# Edits to a minibinder against a Nocardia DUF6188 family protein

The target is a DUF6188 family protein from Nocardia.

Target sequence: MPISKGSILTELEDRWILPLRGQSVMSTTRRDNVIELTTDEGCMITVDMAALLSPGHATKSDPDRRPLITWDASVVEEAVCARIISSVGFKSGTLRVKFENGWTLLARKDDATASVRFGDDSLWRQTPSGGVLD

Starting binder sequence: QSFLEKRFMELYKLLKSETTQKAFEADYNIDMNLIEEEMKKNGKGLSEKEENLLLKALYWDVAPEDDN

Folding the sequences together gives this model.
């Protein structure tokens, strides 16, 4: 299957495993209240600045997880301009991206909007009723 | 070829497993763990670094949405 929006995705009961593993985020763009992460293969991850960033796992007990807007911009850049090892679009609407450097980006369904695109094609996006693959 | 499909075909060549996406999803969760165990026991195949990276990736693919 092609690498575009019709690429093969792994679907589990509650999530899709998005095909971003191994791609490196090469740049970020801040625009309005979102940050756009662009990868070396032409994918774009867009999340609300209310999304959580952590040098750890971004679990409920993680004392260092906090909104992107509260981190220094240079720290955000160093954290997310890295190779992706896991990108998961939950059917609930949550997006979780794990980077090889240990950082985690987490856009929780109730807190922050999120989407993932390949070129002009949507791969995954949050909606009011959950995450959709389109 | 999609990015995921390309990775599946490369993994298939190593595992000699079924080639469908459904077989990949099932075998991905099972065969990757089995291959890691076999490679650790026999000392062949992936390097330790490659195994650790793949294990981390697989863990985060399946880790609970809202864990501890």
């Amino acid at each position: 299957m092609p690498i575009s929006k019709g690429s093969i995705l792994t679907e589990l009961e509650d999530r899709w495993i998005l095909p971003l593993r191994g791609q490196s985020v090469m740049s970020t763009t801040r625009r309005d209240n979102v940050i756009e992460l662009t990868t070396d293969e032409g994918c774009m991850i867009t999340v609300d600045m209310a999304a959580l960033l952590s040098p750890g796992h971004a679990t409920k007990s993680d004392p260092d997880r906090r909104p992107l807007i509260t981190w220094d911009a240079s720290v955000v850049e160093e954290a997310v301009c890295a190779r992706i090892i896991s990108s998961v679009g939950f059917k609930s609407g949550t997006l979780r991206v794990k980077f090889e450097n240990g950082w985690t980006l987490l856009a929780r369904k109730d807190d922050a909007t999120a989407s993932v695109r390949f070129g002009d094609d949507s791969l995954w996006r949050q909606t009011p009723s959950g995450g959709v693959l389109d | 070829q999609s990015f995921l499909e390309k990775r599946f075909m490369e993994l298939y060549k190593l595992l000699k497993s079924e080639t469908t996406q459904k077989a990949f999803e099932a075998d991905y969760n099972i065969d990757m763990n089995l291959i890691e165990e076999e490679m650790k026991k026999n000392g062949k195949g992936l390097s330790e670094k490659e195994e650790n990276l793949l294990l981390k990736a697989l863990y985060w693919d399946v880790a609970p949405e809202d864990d501890n």

All structures and effects described here were computed, and none was measured by experiment.

## K56F

Checked in silico, K56F looked like a wash. The lysine, in the binder's third helix, had only grazed target I85. Phenylalanine packed against both I85 and K98 on the target's strands, with a shift in pose, but the extra contact brought no predicted advantage. The starting design remained the running best.

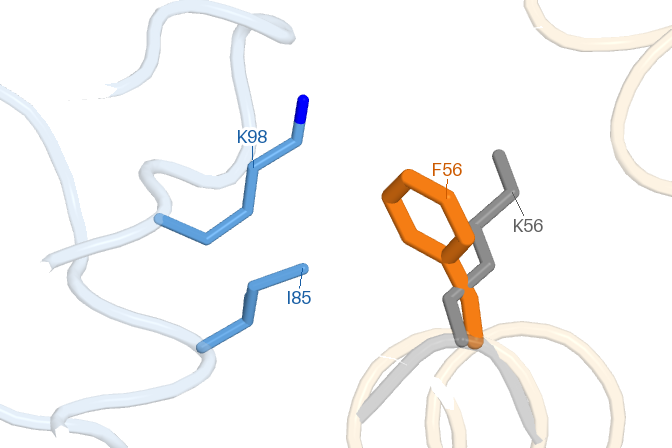
K56F beside target I85 and K98, with the old side chain gray, the new one orange and target residues blue. Here and below, any dashes link polar atoms that lie close in one sampled model; the text goes by what most predictions agree on, which may be fewer bonds.

## E25F + E65A

E25F + E65A was predicted to be about equivalent to the running best, and was not kept. Position 25, in the second helix, made no lasting contact either way. In the binder's tail, E65 had packed against target F90 and T94 and hydrogen-bonded to S92 and T94; alanine retained only F90. As the pose shifted, binder D66 reached target T59 and binder D67 bonded to T94, perhaps compensating.

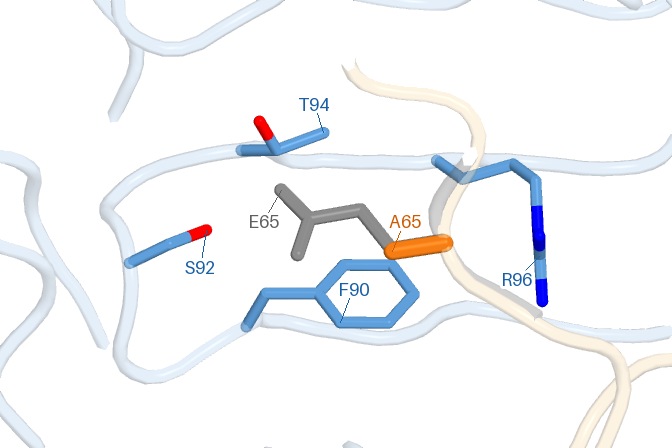
E65A with target F90, S92, T94 and R96.

## L4A + E25F + W60S

L4A + E25F + W60S behaved in the model much like the running best, which stayed in place. Positions 4 and 25 lay outside the interface. W60, in the third helix, had rested against target H57, R96 and K98. In a shifted pose, serine kept the K98 contact and the backbone hydrogen bond to R96, while binder D66 gained a bond to the backbone of target K60. The large ring seemed dispensable.

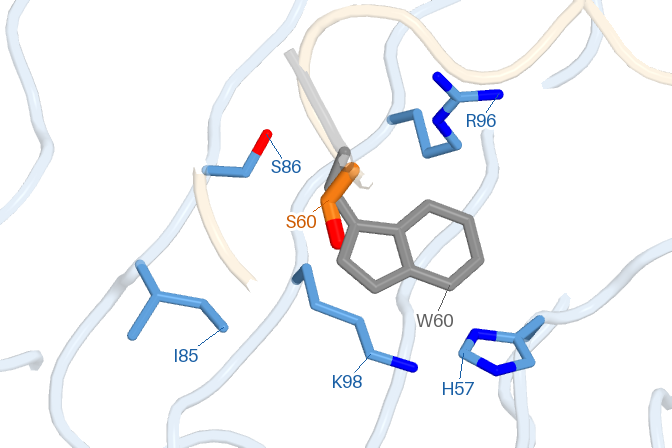
W60S with target H57, R96 and K98.

## D31G + L53M + W60S

For D31G + L53M + W60S, we expected stronger binding than the running best's, and this candidate replaced it. Position 31, in the second helix, did not engage the target. In the third helix, methionine gave up L53's packing against target E100 and merely brushed R83 and I85, while S60 again held target R96 and K98. The pose moved, and binder Y12 gained a hydrogen bond to target R21. No single edit could be credited.

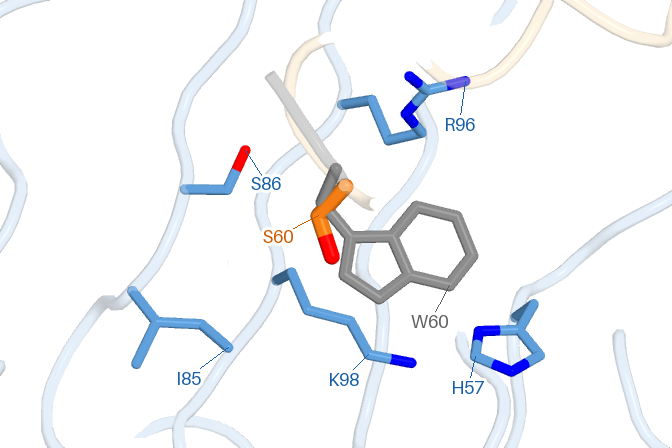
W60S among target H57, I85, S86, R96 and K98.

## M39E + M53L + K56I + D66N

From what the model said, M39E + M53L + K56I + D66N likely enhanced binding, and it became the running best. The restored leucine at 53 packed against target I3 and E100, and I56 against target H57. N66 lost the aspartate's bond to the backbone of target K60, and position 39 stayed clear of the interface.

In the adjusted pose, the backbone of binder A57 replaced binder Y12 as a hydrogen-bond partner of target R21. Better hydrophobic packing along the third helix was a plausible cause, though the edits were not separated.

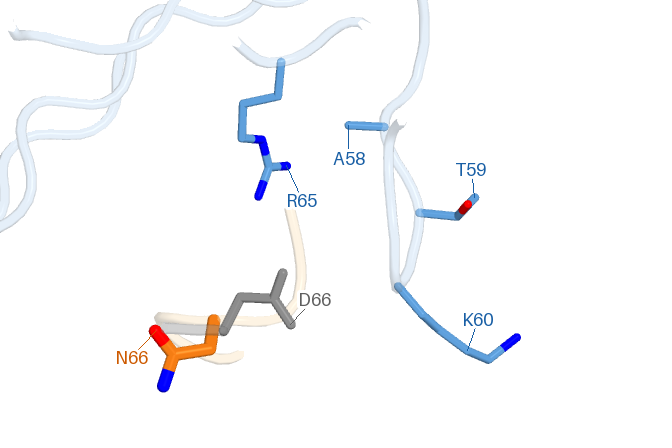
D66N with target A58, T59, K60 and R65.

## D61Q + V62E

Predicted affinity fell sharply with D61Q + V62E, and the candidate was dropped. Near the end of the third helix, D61 had formed a salt bridge with target R21, packed against I17 and hydrogen-bonded to S86. The backbones of both edited residues had bonded to target R15. The variant could not be placed reliably. Glutamine lacks the charge for that salt bridge, a likely cost, but V62E may also have contributed.

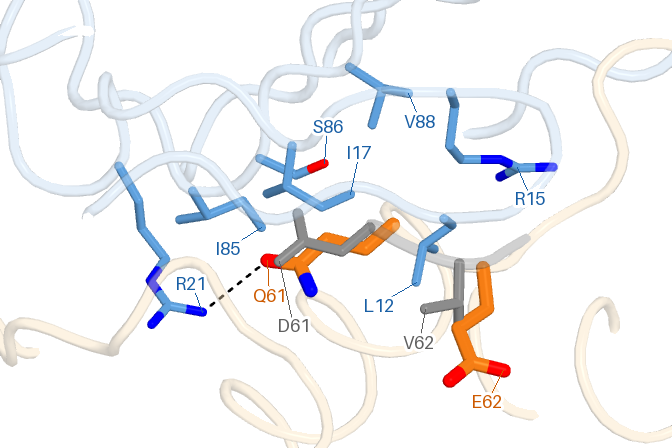
D61Q + V62E with target R15, I17, R21 and S86.

## A63L + P64V

In silico, A63L + P64V looked like a major downgrade and was set aside. At the start of the tail, the backbone of A63 had bonded to target R15 and R96; leucine hardly reached R15. V64 bonded to both arginines, where proline had held only R96, but the shifted binder lost backbone bonds from A57 to target R21 and from D61 to target S86. New contacts, including a salt bridge from binder D27 to R21, apparently could not make up for this.

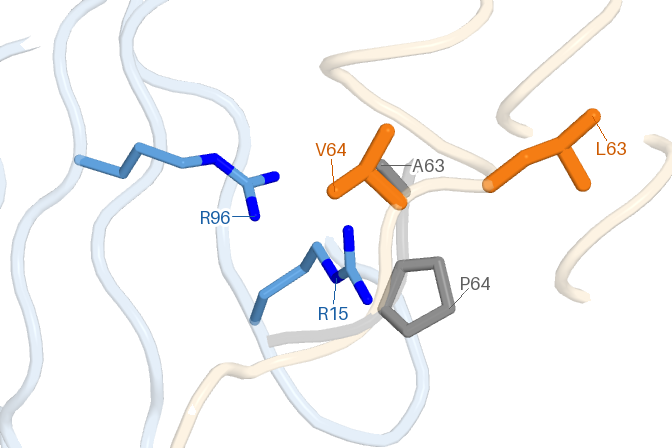
A63L + P64V with target R15 and R96.

## E65K

Set against the running best, E65K was computed to be roughly equivalent and was not adopted. Lysine still packed against target F90 and bonded to S92, though it lost T94. Tolerance of a charge reversal suggested that this tail position did not depend on being acidic.

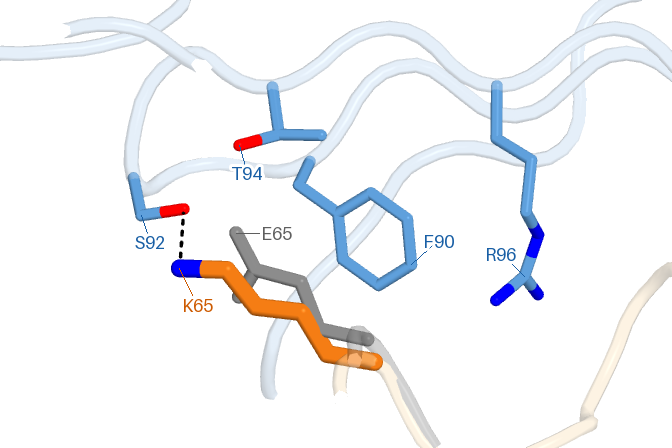
E65K with target F90, S92, T94 and R96.

## E38I + A63S + E65D

E38I + A63S + E65D behaved in the model as a severely compromised binder and was discarded. No dependable pose emerged. E38, in the second helix, had made no stable contact, whereas A63 had held target R15 and R96, and E65 had reached F90, S92 and T94. Since position 65 had accepted alanine and lysine, suspicion fell on A63S, but that remained an inference.

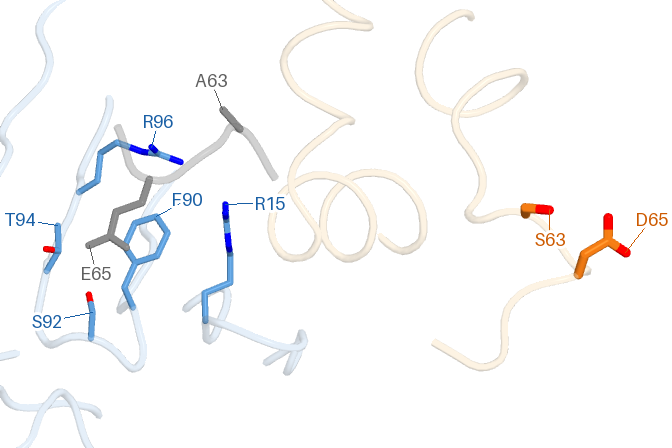
A63S + E65D, laid onto the earlier design's pose, with target R15, F90, S92, T94 and R96.

## S60K + D61Q + V62I + A63V

We expected S60K + D61Q + V62I + A63V to bind more weakly than the running best, which was retained. This stretch, where the third helix runs into the tail, had engaged target R15, I17, R21, S86, R96 and K98. The binder adopted a different pose in which none of the edited residues held a contact. Removing an acid and adding a lysine probably suited this basic patch poorly.

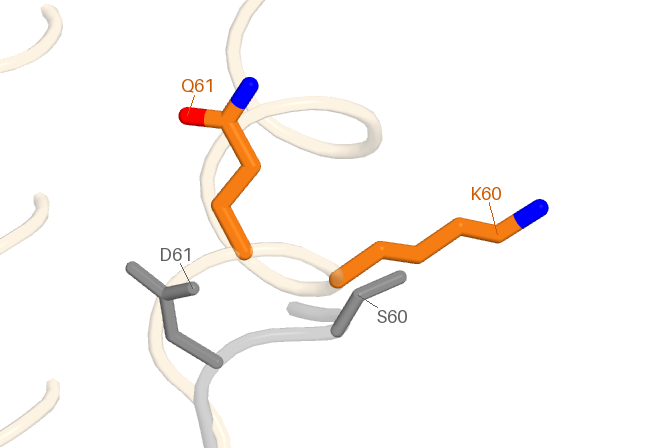
S60K + D61Q, with the old binder laid onto the new pose and no target residue close enough to draw.

## A23S

According to the model, A23S likely diminished binding, so alanine stayed. In the second helix it had just brushed target L12; serine lost that touch and the pose shifted. So faint a contact hardly explained the result, although serine's lower helix propensity might have mattered.

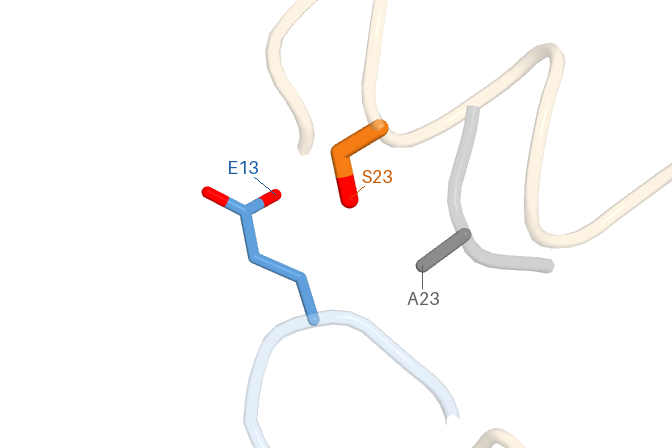
A23S near target E13, with the old binder laid onto the new pose.

## S60L + D61Y + A63K + E65Y

The predicted affinity of S60L + D61Y + A63K + E65Y decreased steeply, and it was not carried forward. The original residues had supplied the salt bridge to target R21, backbone bonds to R15 and R96, and packing against F90. No credible pose was found for the variant. Larger side chains may have crowded a segment whose backbone lay close to the target, with the lost charge at 61 adding to the cost.

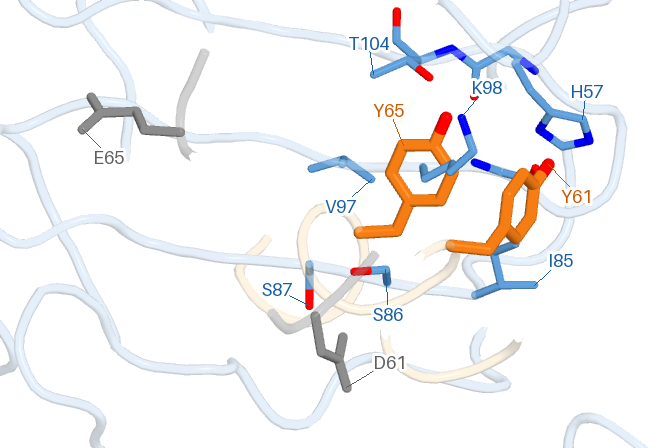
D61Y + E65Y, laid onto the earlier design's pose, with target residues including H57, I85, S86 and K98.

## E38R + A57L + N68I

Checked computationally, E38R + A57L + N68I looked like a downgrade and was left behind. Position 38 remained out of contact. L57 kept alanine's contacts with target R21 and I85 and added packing against R21, while the terminal I68 settled against target F90 and L106, where asparagine had only skimmed A58 and R65.

However, binder L53 lost target E100, binder I56 lost target H57, and binder D61 lost its backbone bond to S86. The bulkier residue at 57 may have unseated its neighbours.

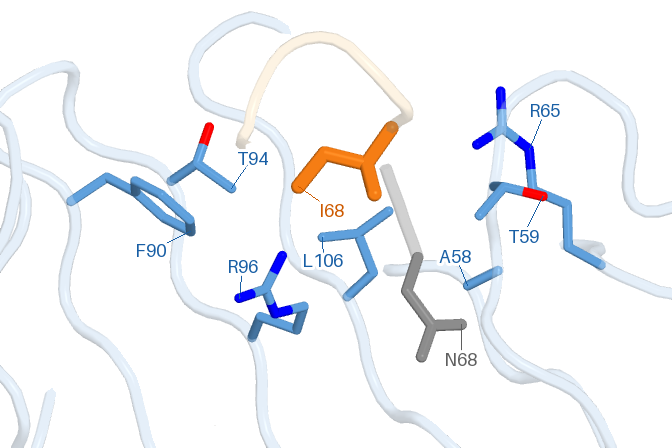
N68I with target F90, T94 and L106, the old binder laid onto the new pose.

## D61A

Relative to the running best, D61A was predicted to be worse, so aspartate was kept. Alanine preserved the backbone bond to target R15 and the packing against I17, but lost the R21 salt bridge and the bonds to S86. Binder S60 picked up S86, yet binder I56 and A57 let go of target H57 and R21, respectively. This lone edit gave the clearest evidence that the carboxylate helped anchor the helix.

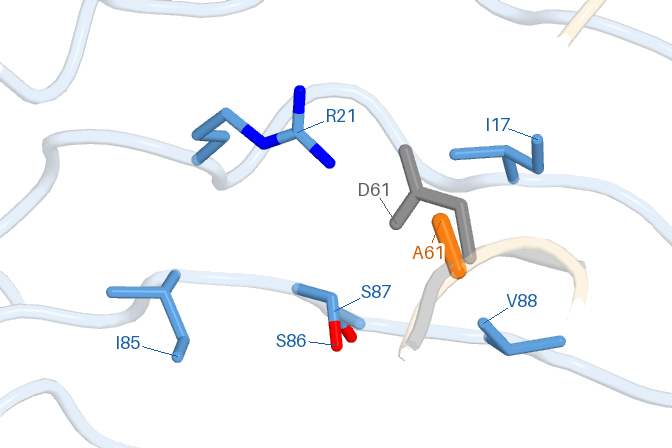
D61A with target I17, R21, I85 and S86.

## L4A

L4A behaved in the model as an improved binder and became the running best. Neither residue at this first-helix position made a persistent contact with the target, so the interface offered no explanation. The same edit had earlier been part of a neutral combination, suggesting that its benefit depended on context.

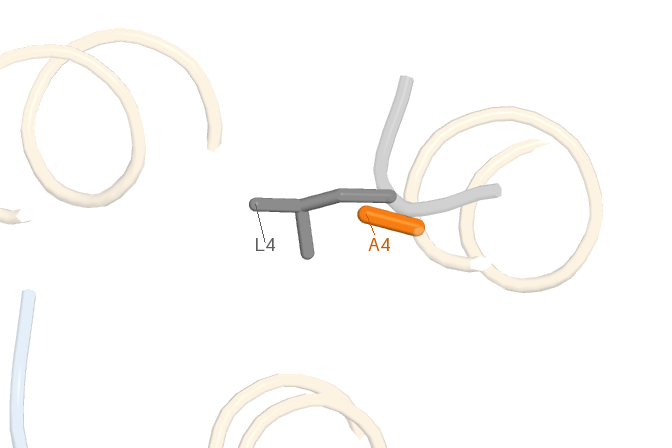
L4A, with no target residue close enough to draw.

## S17K + D27L + A57G

For S17K + D27L + A57G, we expected far weaker binding than the running best's, and it was not kept. Neither loop position 17 nor second-helix position 27 engaged the target, before or after. G57 lost alanine's backbone bond to target R21 and only grazed R21, I85 and S86. In the shifted pose, binder V62 also lost its bond to target R15, although binder L34 and I56 found target S4 and I85, respectively.

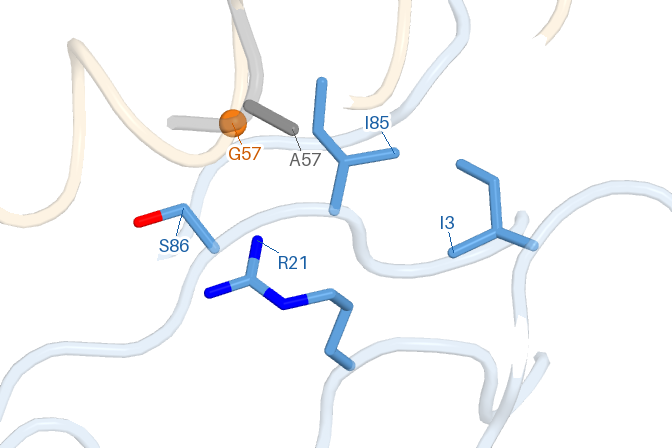
A57G with target I3, R21, I85 and S86.

## A57G

From the model's account, A57G alone likely weakened binding, leaving the running best unchanged. Glycine kept the backbone bond to target R21 but had no methyl group to pack against I85. Binder I56 took up I85 as the pose moved, while binder L53 lost target I3. Lost packing and a more flexible helix could both have contributed.

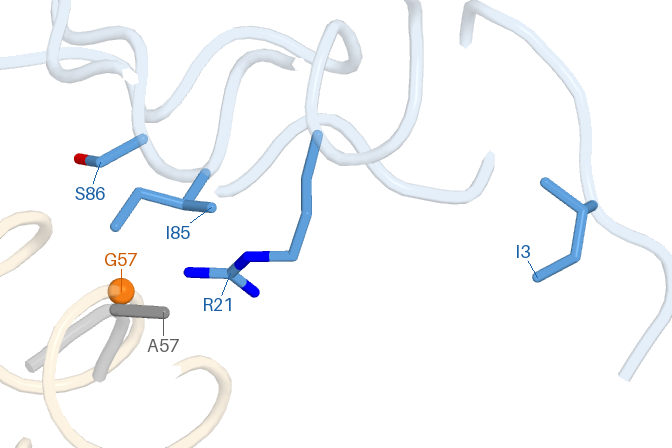
A57G beside target I3, R21, I85 and S86.

## D27L + A57G

With D27L + A57G, predicted affinity increased, and the candidate became the running best. G57 again kept its bond to target R21 and gave up I85. L27 now packed against target I17, a hydrophobic strand residue that aspartate had not engaged.

Since A57G alone had been unfavorable, the gain pointed to D27L, at least alongside glycine. The much poorer candidate with both edits differed only by S17K, which implicated that lysine despite its lack of direct contact.

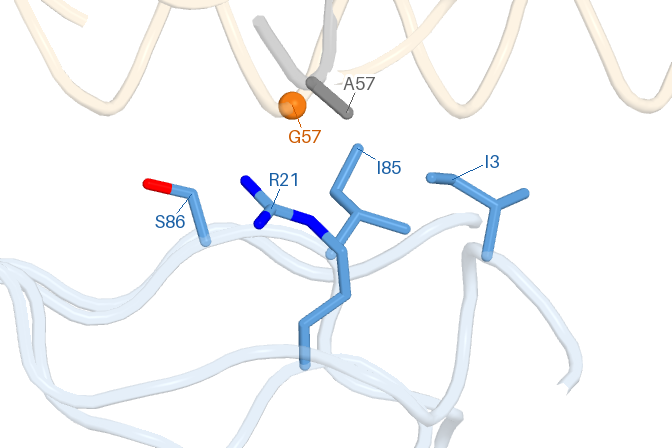
A57G with target I3, R21, I85 and S86 drawn.

## The resulting design

The overall best carried L4A + D27L + D31G + M39E + K56I + A57G + W60S + D66N. It was predicted to bind far better than the starting design, with a confidently modelled interface.

Final sequence: QSFAEKRFMELYKLLKSETTQKAFEALYNIGMNLIEEEEKKNGKGLSEKEENLLLIGLYSDVAPENDN

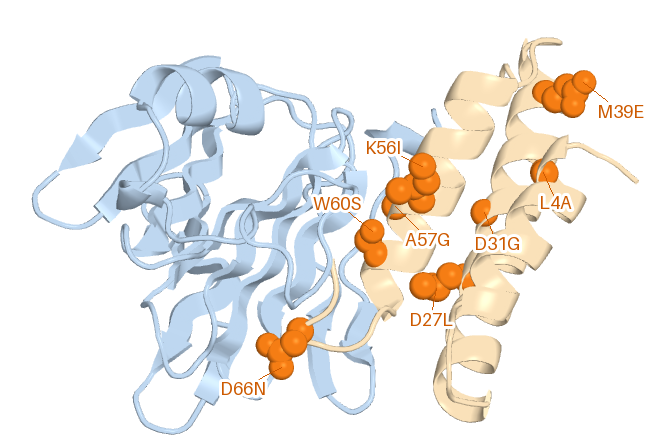
The whole final complex, with the target pale blue, the binder pale orange and side chains that differ from the start as orange spheres.

## What this target wants

The predictions favored a binder whose residues 60 to 64 laid their backbone against target R15 and R96, with aspartate at 61 pairing with target R21 and bonding to S86. Serine sufficed at 60, and every candidate that replaced D61 or A63 fared worse, although only D61A was tested alone.

Around this anchor, the models favored hydrophobic side chains: binder L27 against target I17, binder I35, L46 and L54 against target I3, binder L53 against target E100, and binder I56 against target I85 and K98. A small residue appeared to suit 57, with glycine paying off only alongside L27. Position 65 tolerated different side chains that still touched target F90.

The predictions argued against removing the charge at 61, loading the helix-to-tail junction with bulky or basic residues, and introducing lysine at binder 17 or serine at binder 23.